Nanobody substitutions against an acidic face of a TetR/AcrR regulator

One glutamate, held in the starting model by both hydrogen bonding and a salt bridge, marks this site on a TetR/AcrR family transcriptional regulator from Actinomycetes. The surrounding helices mix further acidic side chains with exposed hydrophobic ones. All structures and binding effects here are computed, and none has been tested experimentally.

Target: MGVMMGGRRGDTREQIRRVALELFAEQGYEKTSLREIAERLGVTKAALYYHFKTKEDIIASLFEEVGERMDELVTWAKSQPMTREHRIEVLERYAEMMRGPAGDLMRFMSQNQQEVRDLKPGEDARARFRSLARVLADDRDPVVDQLRARLSIMSLHMSVFLTNDMDISDDQRHEAALEIAMELIDGSRSRAPGRRPAN

Starting nanobody: QVQLVESGGALVQPGGSLRLSCAASGRTSSIFSMRWYRQAPGKEREWVAYISGSVDKTLYEDSVKGRFTISRDDARNTVYLQMNSLKPEDTAVYYCAASSSRPYSLKTYWGQGTQVTVSS

Numbering is sequential along each chain, with no antibody scheme. Target residues are labelled as such, and all others are the nanobody's. The glutamate is target Glu92, which meets Ser33 and Arg35 of CDR1 and Tyr50 of CDR2. Each mutant is made from, and compared with, the working design, meaning the best so far.

1. p.Asp56Pro + p.Thr58Ser changes two CDR2 residues with no consistent target contact. Predicted binding is far weaker, and no reliable complex emerges, so the starting design stays. The contacts do not explain this, and neither substitution can be singled out.

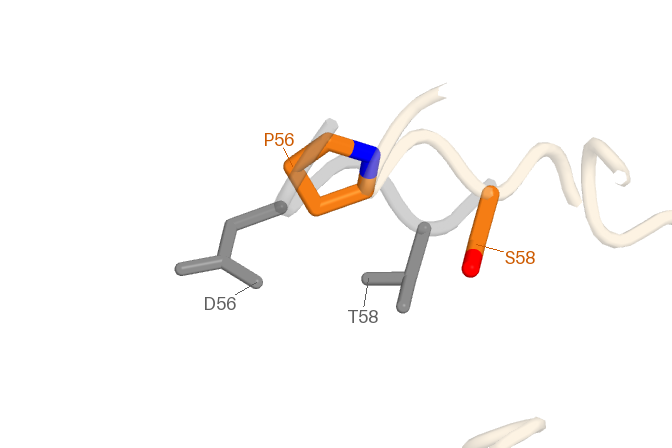
The p.Asp56Pro + p.Thr58Ser site, with old side chains gray and new ones orange; target residues, blue in close-ups, are too distant to appear. Each close-up shows one of several predicted models, with close polar atoms joined by dashes; the description keeps to bonds found in a majority of the models.

2. p.Lys57Leu replaces a CDR2 lysine that rests against target Met182. The mutant ranks far lower and is dropped. It cannot be placed with confidence, so the cause is unclear, though losing a positive charge near an acidic surface may matter in this background.

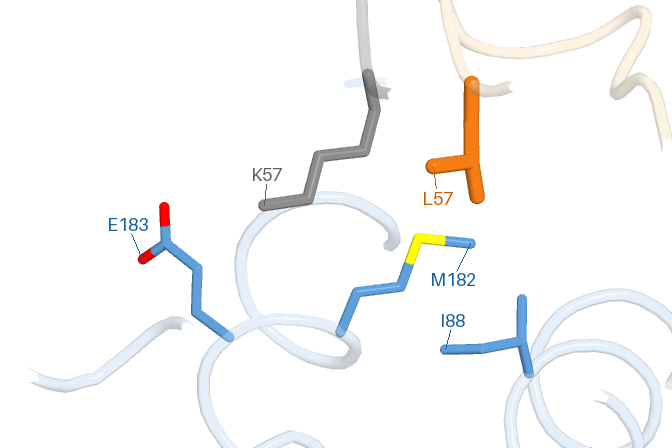
p.Lys57Leu beside target Ile88, Met182 and Glu183.

3. p.Tyr104Trp + p.Leu106Gly alters CDR3, where Tyr104 contacts target Arg69 and Leu106 nestles among target Glu72, Leu73, Trp76 and Arg93. Predicted affinity falls sharply, and neither is kept. Trp104 reaches target Arg69 and Glu72, but Gly106 only grazes target Trp76 and Arg93. The nanobody shifts, breaking the Ser33 hydrogen bond to target Glu92. Lost leucine packing is a plausible cause.

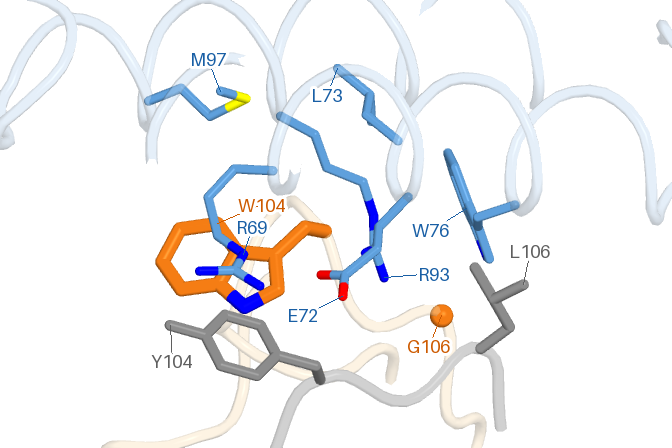
p.Tyr104Trp + p.Leu106Gly near target Arg69, Glu72, Trp76 and Arg93, with the old nanobody overlaid on the new pose.

4. p.Val55Ile + p.Thr108Arg changes a CDR2 valine touching target Glu175 and a CDR3 threonine just brushing target Glu89 and Arg93. The mutant is predicted to bind better and becomes the working design. Ile55 spreads over target Glu175, Leu178, Glu179 and Met182, while Arg108 forms salt bridges with target Glu85 and Glu89. Fuller packing and complementary charge could both contribute.

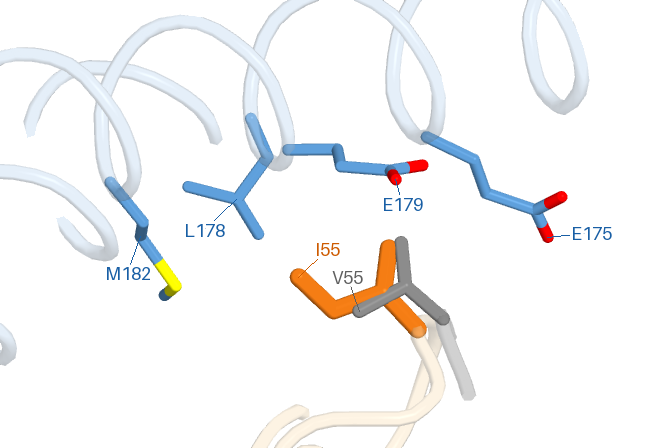
p.Val55Ile with target Glu175, Leu178, Glu179 and Met182.

5. p.Arg35Lys + p.Pro103Glu replaces the arginine now bridging target Glu85, Glu89 and Glu92, plus a CDR3 proline without a regular partner. The predicted effect is strongly negative, so both are discarded. In a shifted pose, Lys35 misses target Glu89, Tyr50 loses its hydrogen bond to target Glu92, and Glu103 finds no lasting contact. Arginine's broad guanidinium group may span these carboxylates better than lysine's amine.

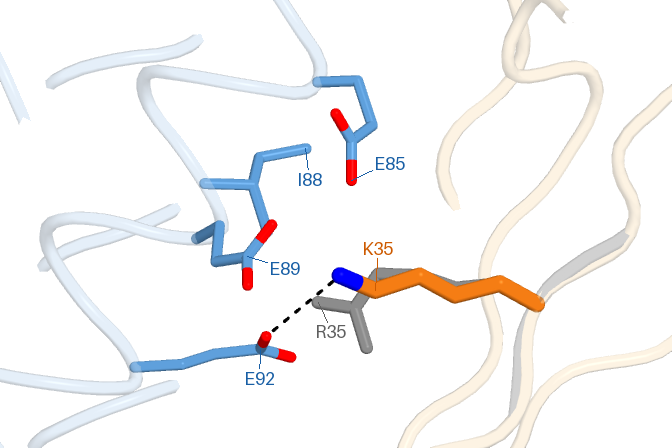
p.Arg35Lys among target Glu85, Ile88, Glu89 and Glu92, with the old nanobody overlaid on the new pose.

6. p.Lys57Arg + p.Arg108His changes two cations. Lys57 touches target Met182, pairs with target Asp186 and lies near target Arg84, while Arg108 bridges target Glu85 and Glu89. Predicted binding is much weaker, and the working design stands. No dependable pose results. Histidine, shorter and mostly neutral, probably cannot maintain those bridges, although Arg57 may also contribute.

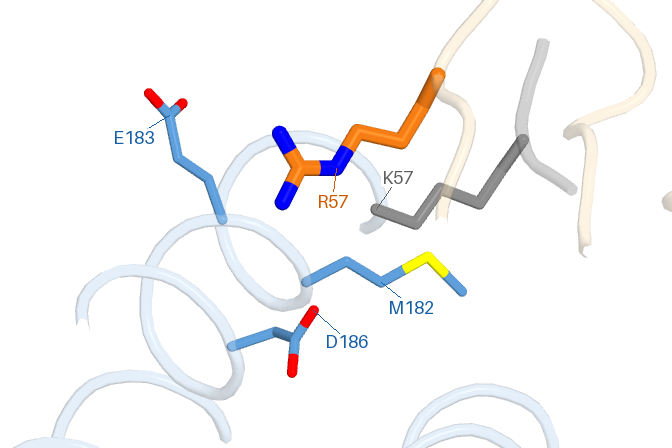
p.Lys57Arg near target Met182, Glu183 and Asp186.

7. p.Ser101Gln + p.Tyr104Ala enlarges a CDR3 serine lying against target Glu96 and trims a tyrosine that currently lacks a stable contact. This mutant ranks far lower and is set aside. Its placement is uncertain, leaving crowding at position 101 or an altered loop shape as guesses.

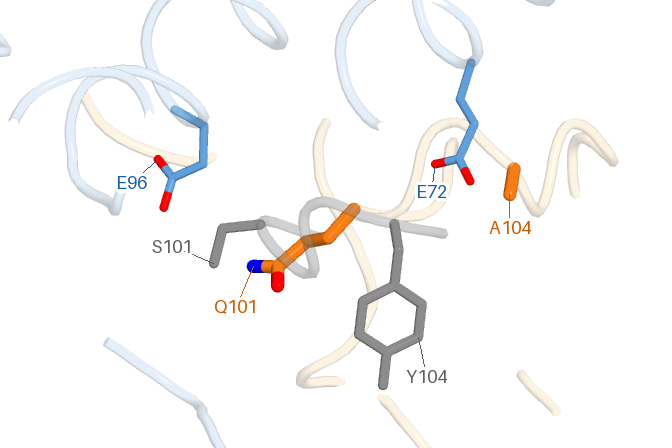
p.Ser101Gln + p.Tyr104Ala with target Glu72 and Glu96.

8. p.Asp56Pro + p.Ser99Leu changes the still unengaged CDR2 aspartate and a CDR3 serine hydrogen-bonded to target Glu89. Predicted affinity rises, and both are carried forward. Leu99 lies against target Glu89 and Tyr104 settles onto target Arg99 and Gly100, although Arg35 loses its bridge to target Glu89. Pro56 stays off the interface. Leucine may suit the glutamate's aliphatic stem, but an indirect proline effect remains possible.

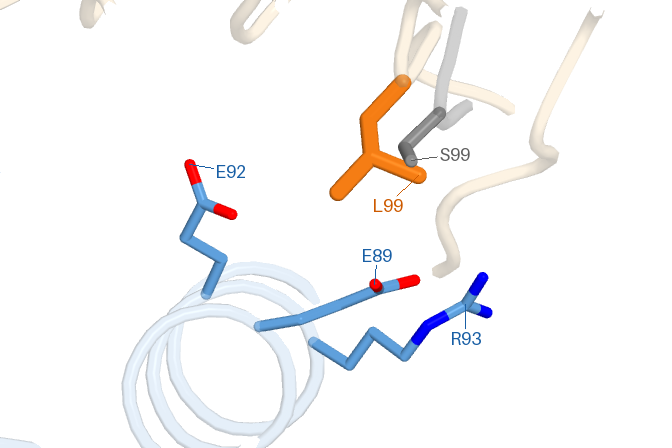
p.Ser99Leu beside target Glu89, Glu92 and Arg93.

9. p.Ser54Ala + p.Leu59Phe alters CDR2 residues touching target Glu175 and Ile88, respectively. Predicted binding is about the same, and neither is adopted. Both contacts persist, and Phe59 also reaches target Met182 and Asp186. There seems to be room for a ring here, without a clear reward.

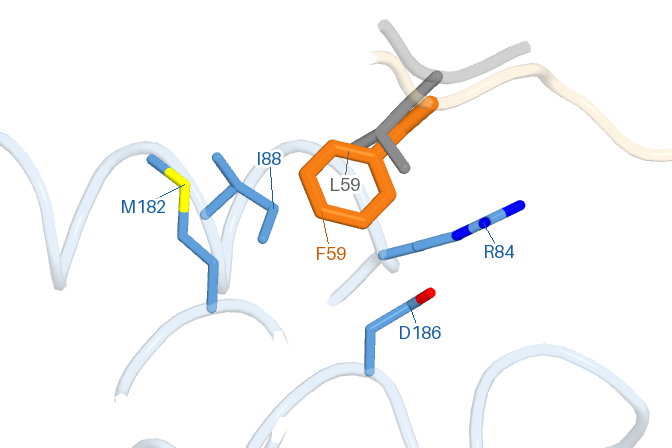
p.Leu59Phe among target Arg84, Ile88, Met182 and Asp186.

10. p.Ser33Val + p.Tyr104Thr replaces the serine hydrogen-bonded to target Glu92 and the tyrosine covering target Arg99, Gly100 and Pro101. The mutant is predicted to bind far worse and is dropped. No trustworthy pose is found. Valine lacks the hydroxyl and threonine lacks the ring, so either loss could be responsible.

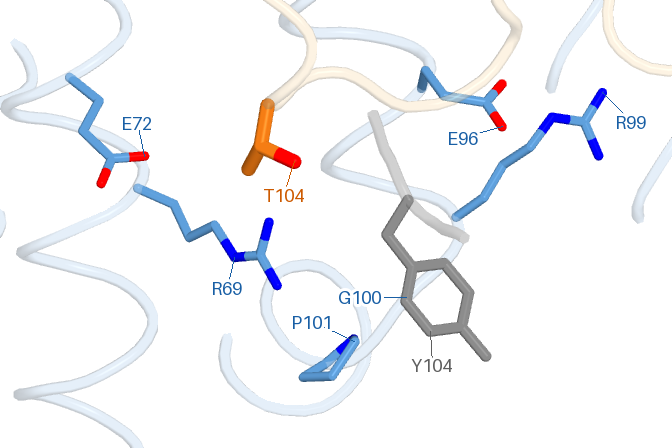
p.Tyr104Thr overlaid on the earlier pose, near target Arg69, Arg99, Gly100 and Pro101.

11. p.Ser54Leu enlarges the CDR2 serine next to target Glu175. Predicted affinity holds roughly level, leaving the working design unchanged. Leu54 contacts target Leu178 instead, apparently an even trade at a tolerant position.

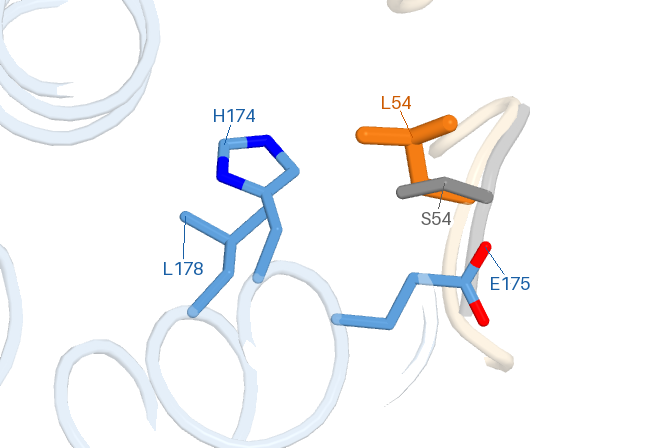
p.Ser54Leu with target His174, Glu175 and Leu178.

12. p.Lys57Leu + p.Ser105Thr changes two marginal contacts: Lys57 now only skims target Met182 and Glu183, and CDR3's Ser105 skims target Arg69 and Glu96. The predicted effect is about neutral, and neither is retained. Leu57 leans on target Met182, while Thr105 grazes target Glu96. The contrast with mutant 2 suggests that the cost of Leu57 depends on the surrounding sequence.

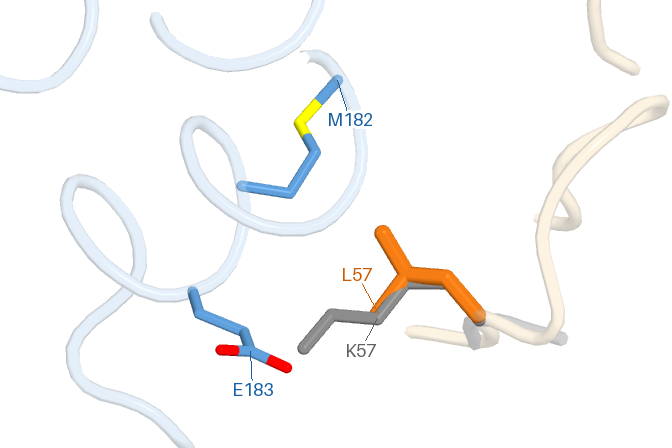
p.Lys57Leu beside target Met182 and Glu183.

13. p.Leu59Phe + p.Leu99Arg replaces the leucines contacting target Ile88 and Glu89, respectively. Predicted affinity falls steeply, so both leucines stay. The complex cannot be modelled confidently. Since Phe59 is tolerated in mutant 9, Arg99 is the likelier cause, perhaps through crowding or repulsion from nearby target Arg93.

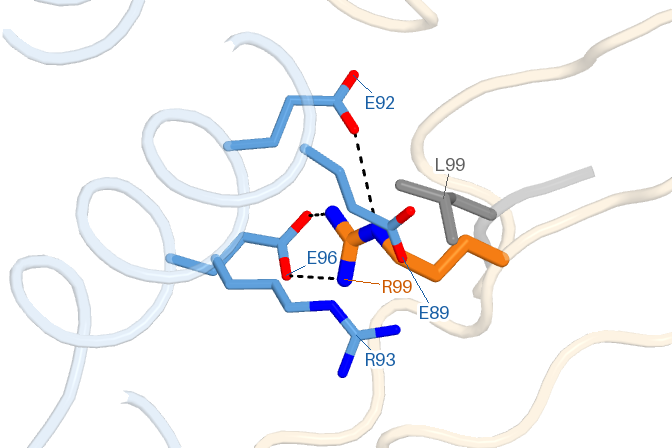
p.Leu99Arg near target Glu89, Glu92, Arg93 and Glu96.

14. p.Pro103Asp replaces the CDR3 proline, which still has no persistent contact. Predicted binding is stronger, making this the working design. Asp103 engages target Arg69 through a salt bridge and a backbone hydrogen bond, and Ser101 gains contact with target Glu96. The charge pair probably helps, as might freeing the backbone from proline's ring. Glutamate here in mutant 5 makes no such pair, but comes with Lys35 in an earlier background.

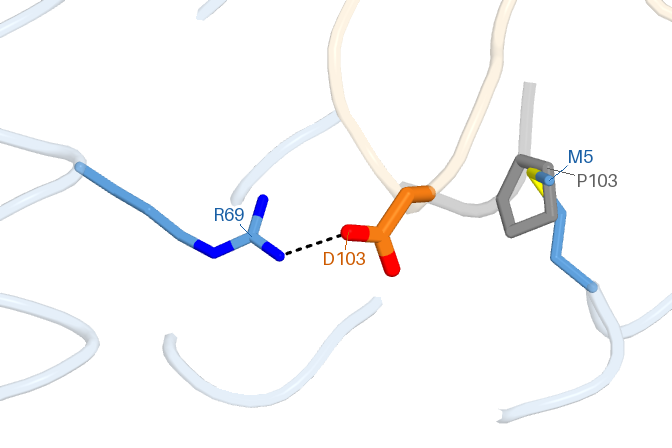
p.Pro103Asp with target Met5 and Arg69.

15. p.Lys57Trp + p.Arg108Tyr puts aromatics in place of the lysine on target Met182 and the arginine bridging target Glu85 and Glu89 near target Arg93. The mutant ranks lower and is not kept. Trp57 covers target Met182, Glu183, Asp186 and Arg189, and Tyr108 hydrogen-bonds to target Glu89, but Leu59 leaves target Ile88. The added surface apparently fails to offset the lost salt bridges and packing.

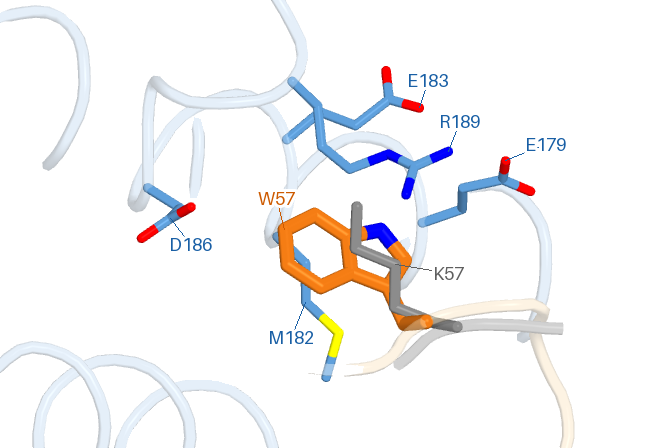
p.Lys57Trp among target Glu179, Met182, Glu183, Asp186 and Arg189.

16. p.Arg108Lys swaps the cation paired with target Glu85 and Glu89. Predicted binding is essentially unchanged, and arginine stays. Lys108 preserves the salt bridges, suggesting that charge and reach matter more here than the exact head group.

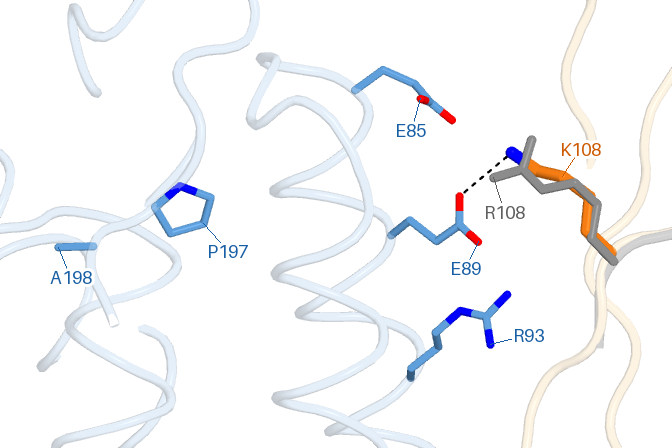
p.Arg108Lys near target Glu85, Glu89 and Arg93.

17. p.Arg35Glu + p.Tyr50His changes the arginine bridging target Glu85 and Glu92, and the tyrosine that hydrogen-bonds to target Glu92 while touching target Ile88 and Met182. The predicted effect is heavily negative, and the pair is discarded. No convincing complex forms. Repulsion between Glu35 and the target's glutamates is a likely reason, possibly compounded by the smaller ring at position 50.

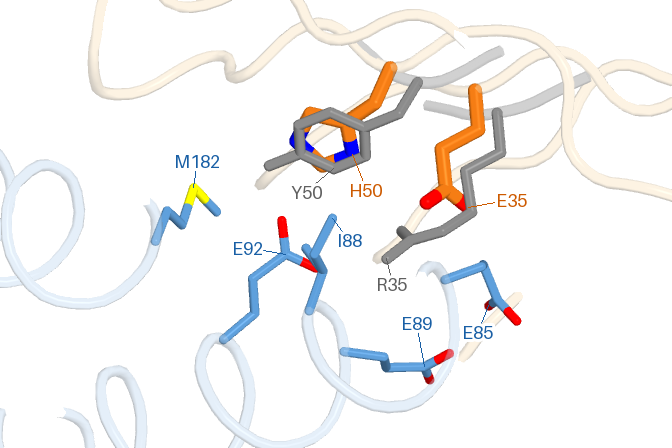
p.Arg35Glu + p.Tyr50His with target Glu85, Ile88, Glu89, Glu92 and Met182.

The best design overall is mutant 14, carrying p.Val55Ile + p.Asp56Pro + p.Ser99Leu + p.Pro103Asp + p.Thr108Arg. It is predicted to bind far better than the start, with a confidently modelled interface.

Final nanobody: QVQLVESGGALVQPGGSLRLSCAASGRTSSIFSMRWYRQAPGKEREWVAYISGSIPKTLYEDSVKGRFTISRDDARNTVYLQMNSLKPEDTAVYYCAALSSRDYSLKRYWGQGTQVTVSS

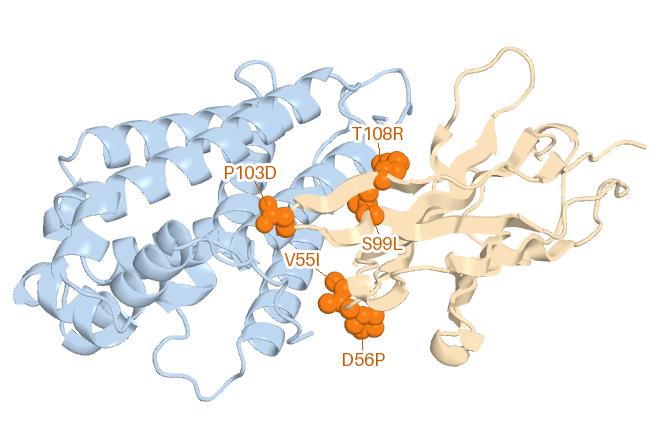
The final complex, with the target pale blue, the nanobody pale orange and side chains that differ from the start as orange spheres.

The predictions favor matching this target's charges locally. Its Glu85, Glu89 and Glu92 cluster is best served by arginine at nanobody position 35, arginine or lysine at 108, and the hydroxyls of Ser33 and Tyr50. Target Arg69 takes the opposite charge from Asp103, the only gain traced to a single substitution.

Around those pairs, the models favor hydrophobic packing: Ile55 by target Leu178, Leu99 along target Glu89, and Tyr104 over target Arg99 to Pro101. Positions 54 and 59 accept more bulk without predicted benefit, while position 57 depends on context.

The predictions argue against replacing Arg35, removing the charge at 108, stripping Leu106 of its side chain, shrinking Tyr104, or putting arginine at 99 simply because glutamates are nearby. These warnings all come from paired substitutions, so each remains an inference.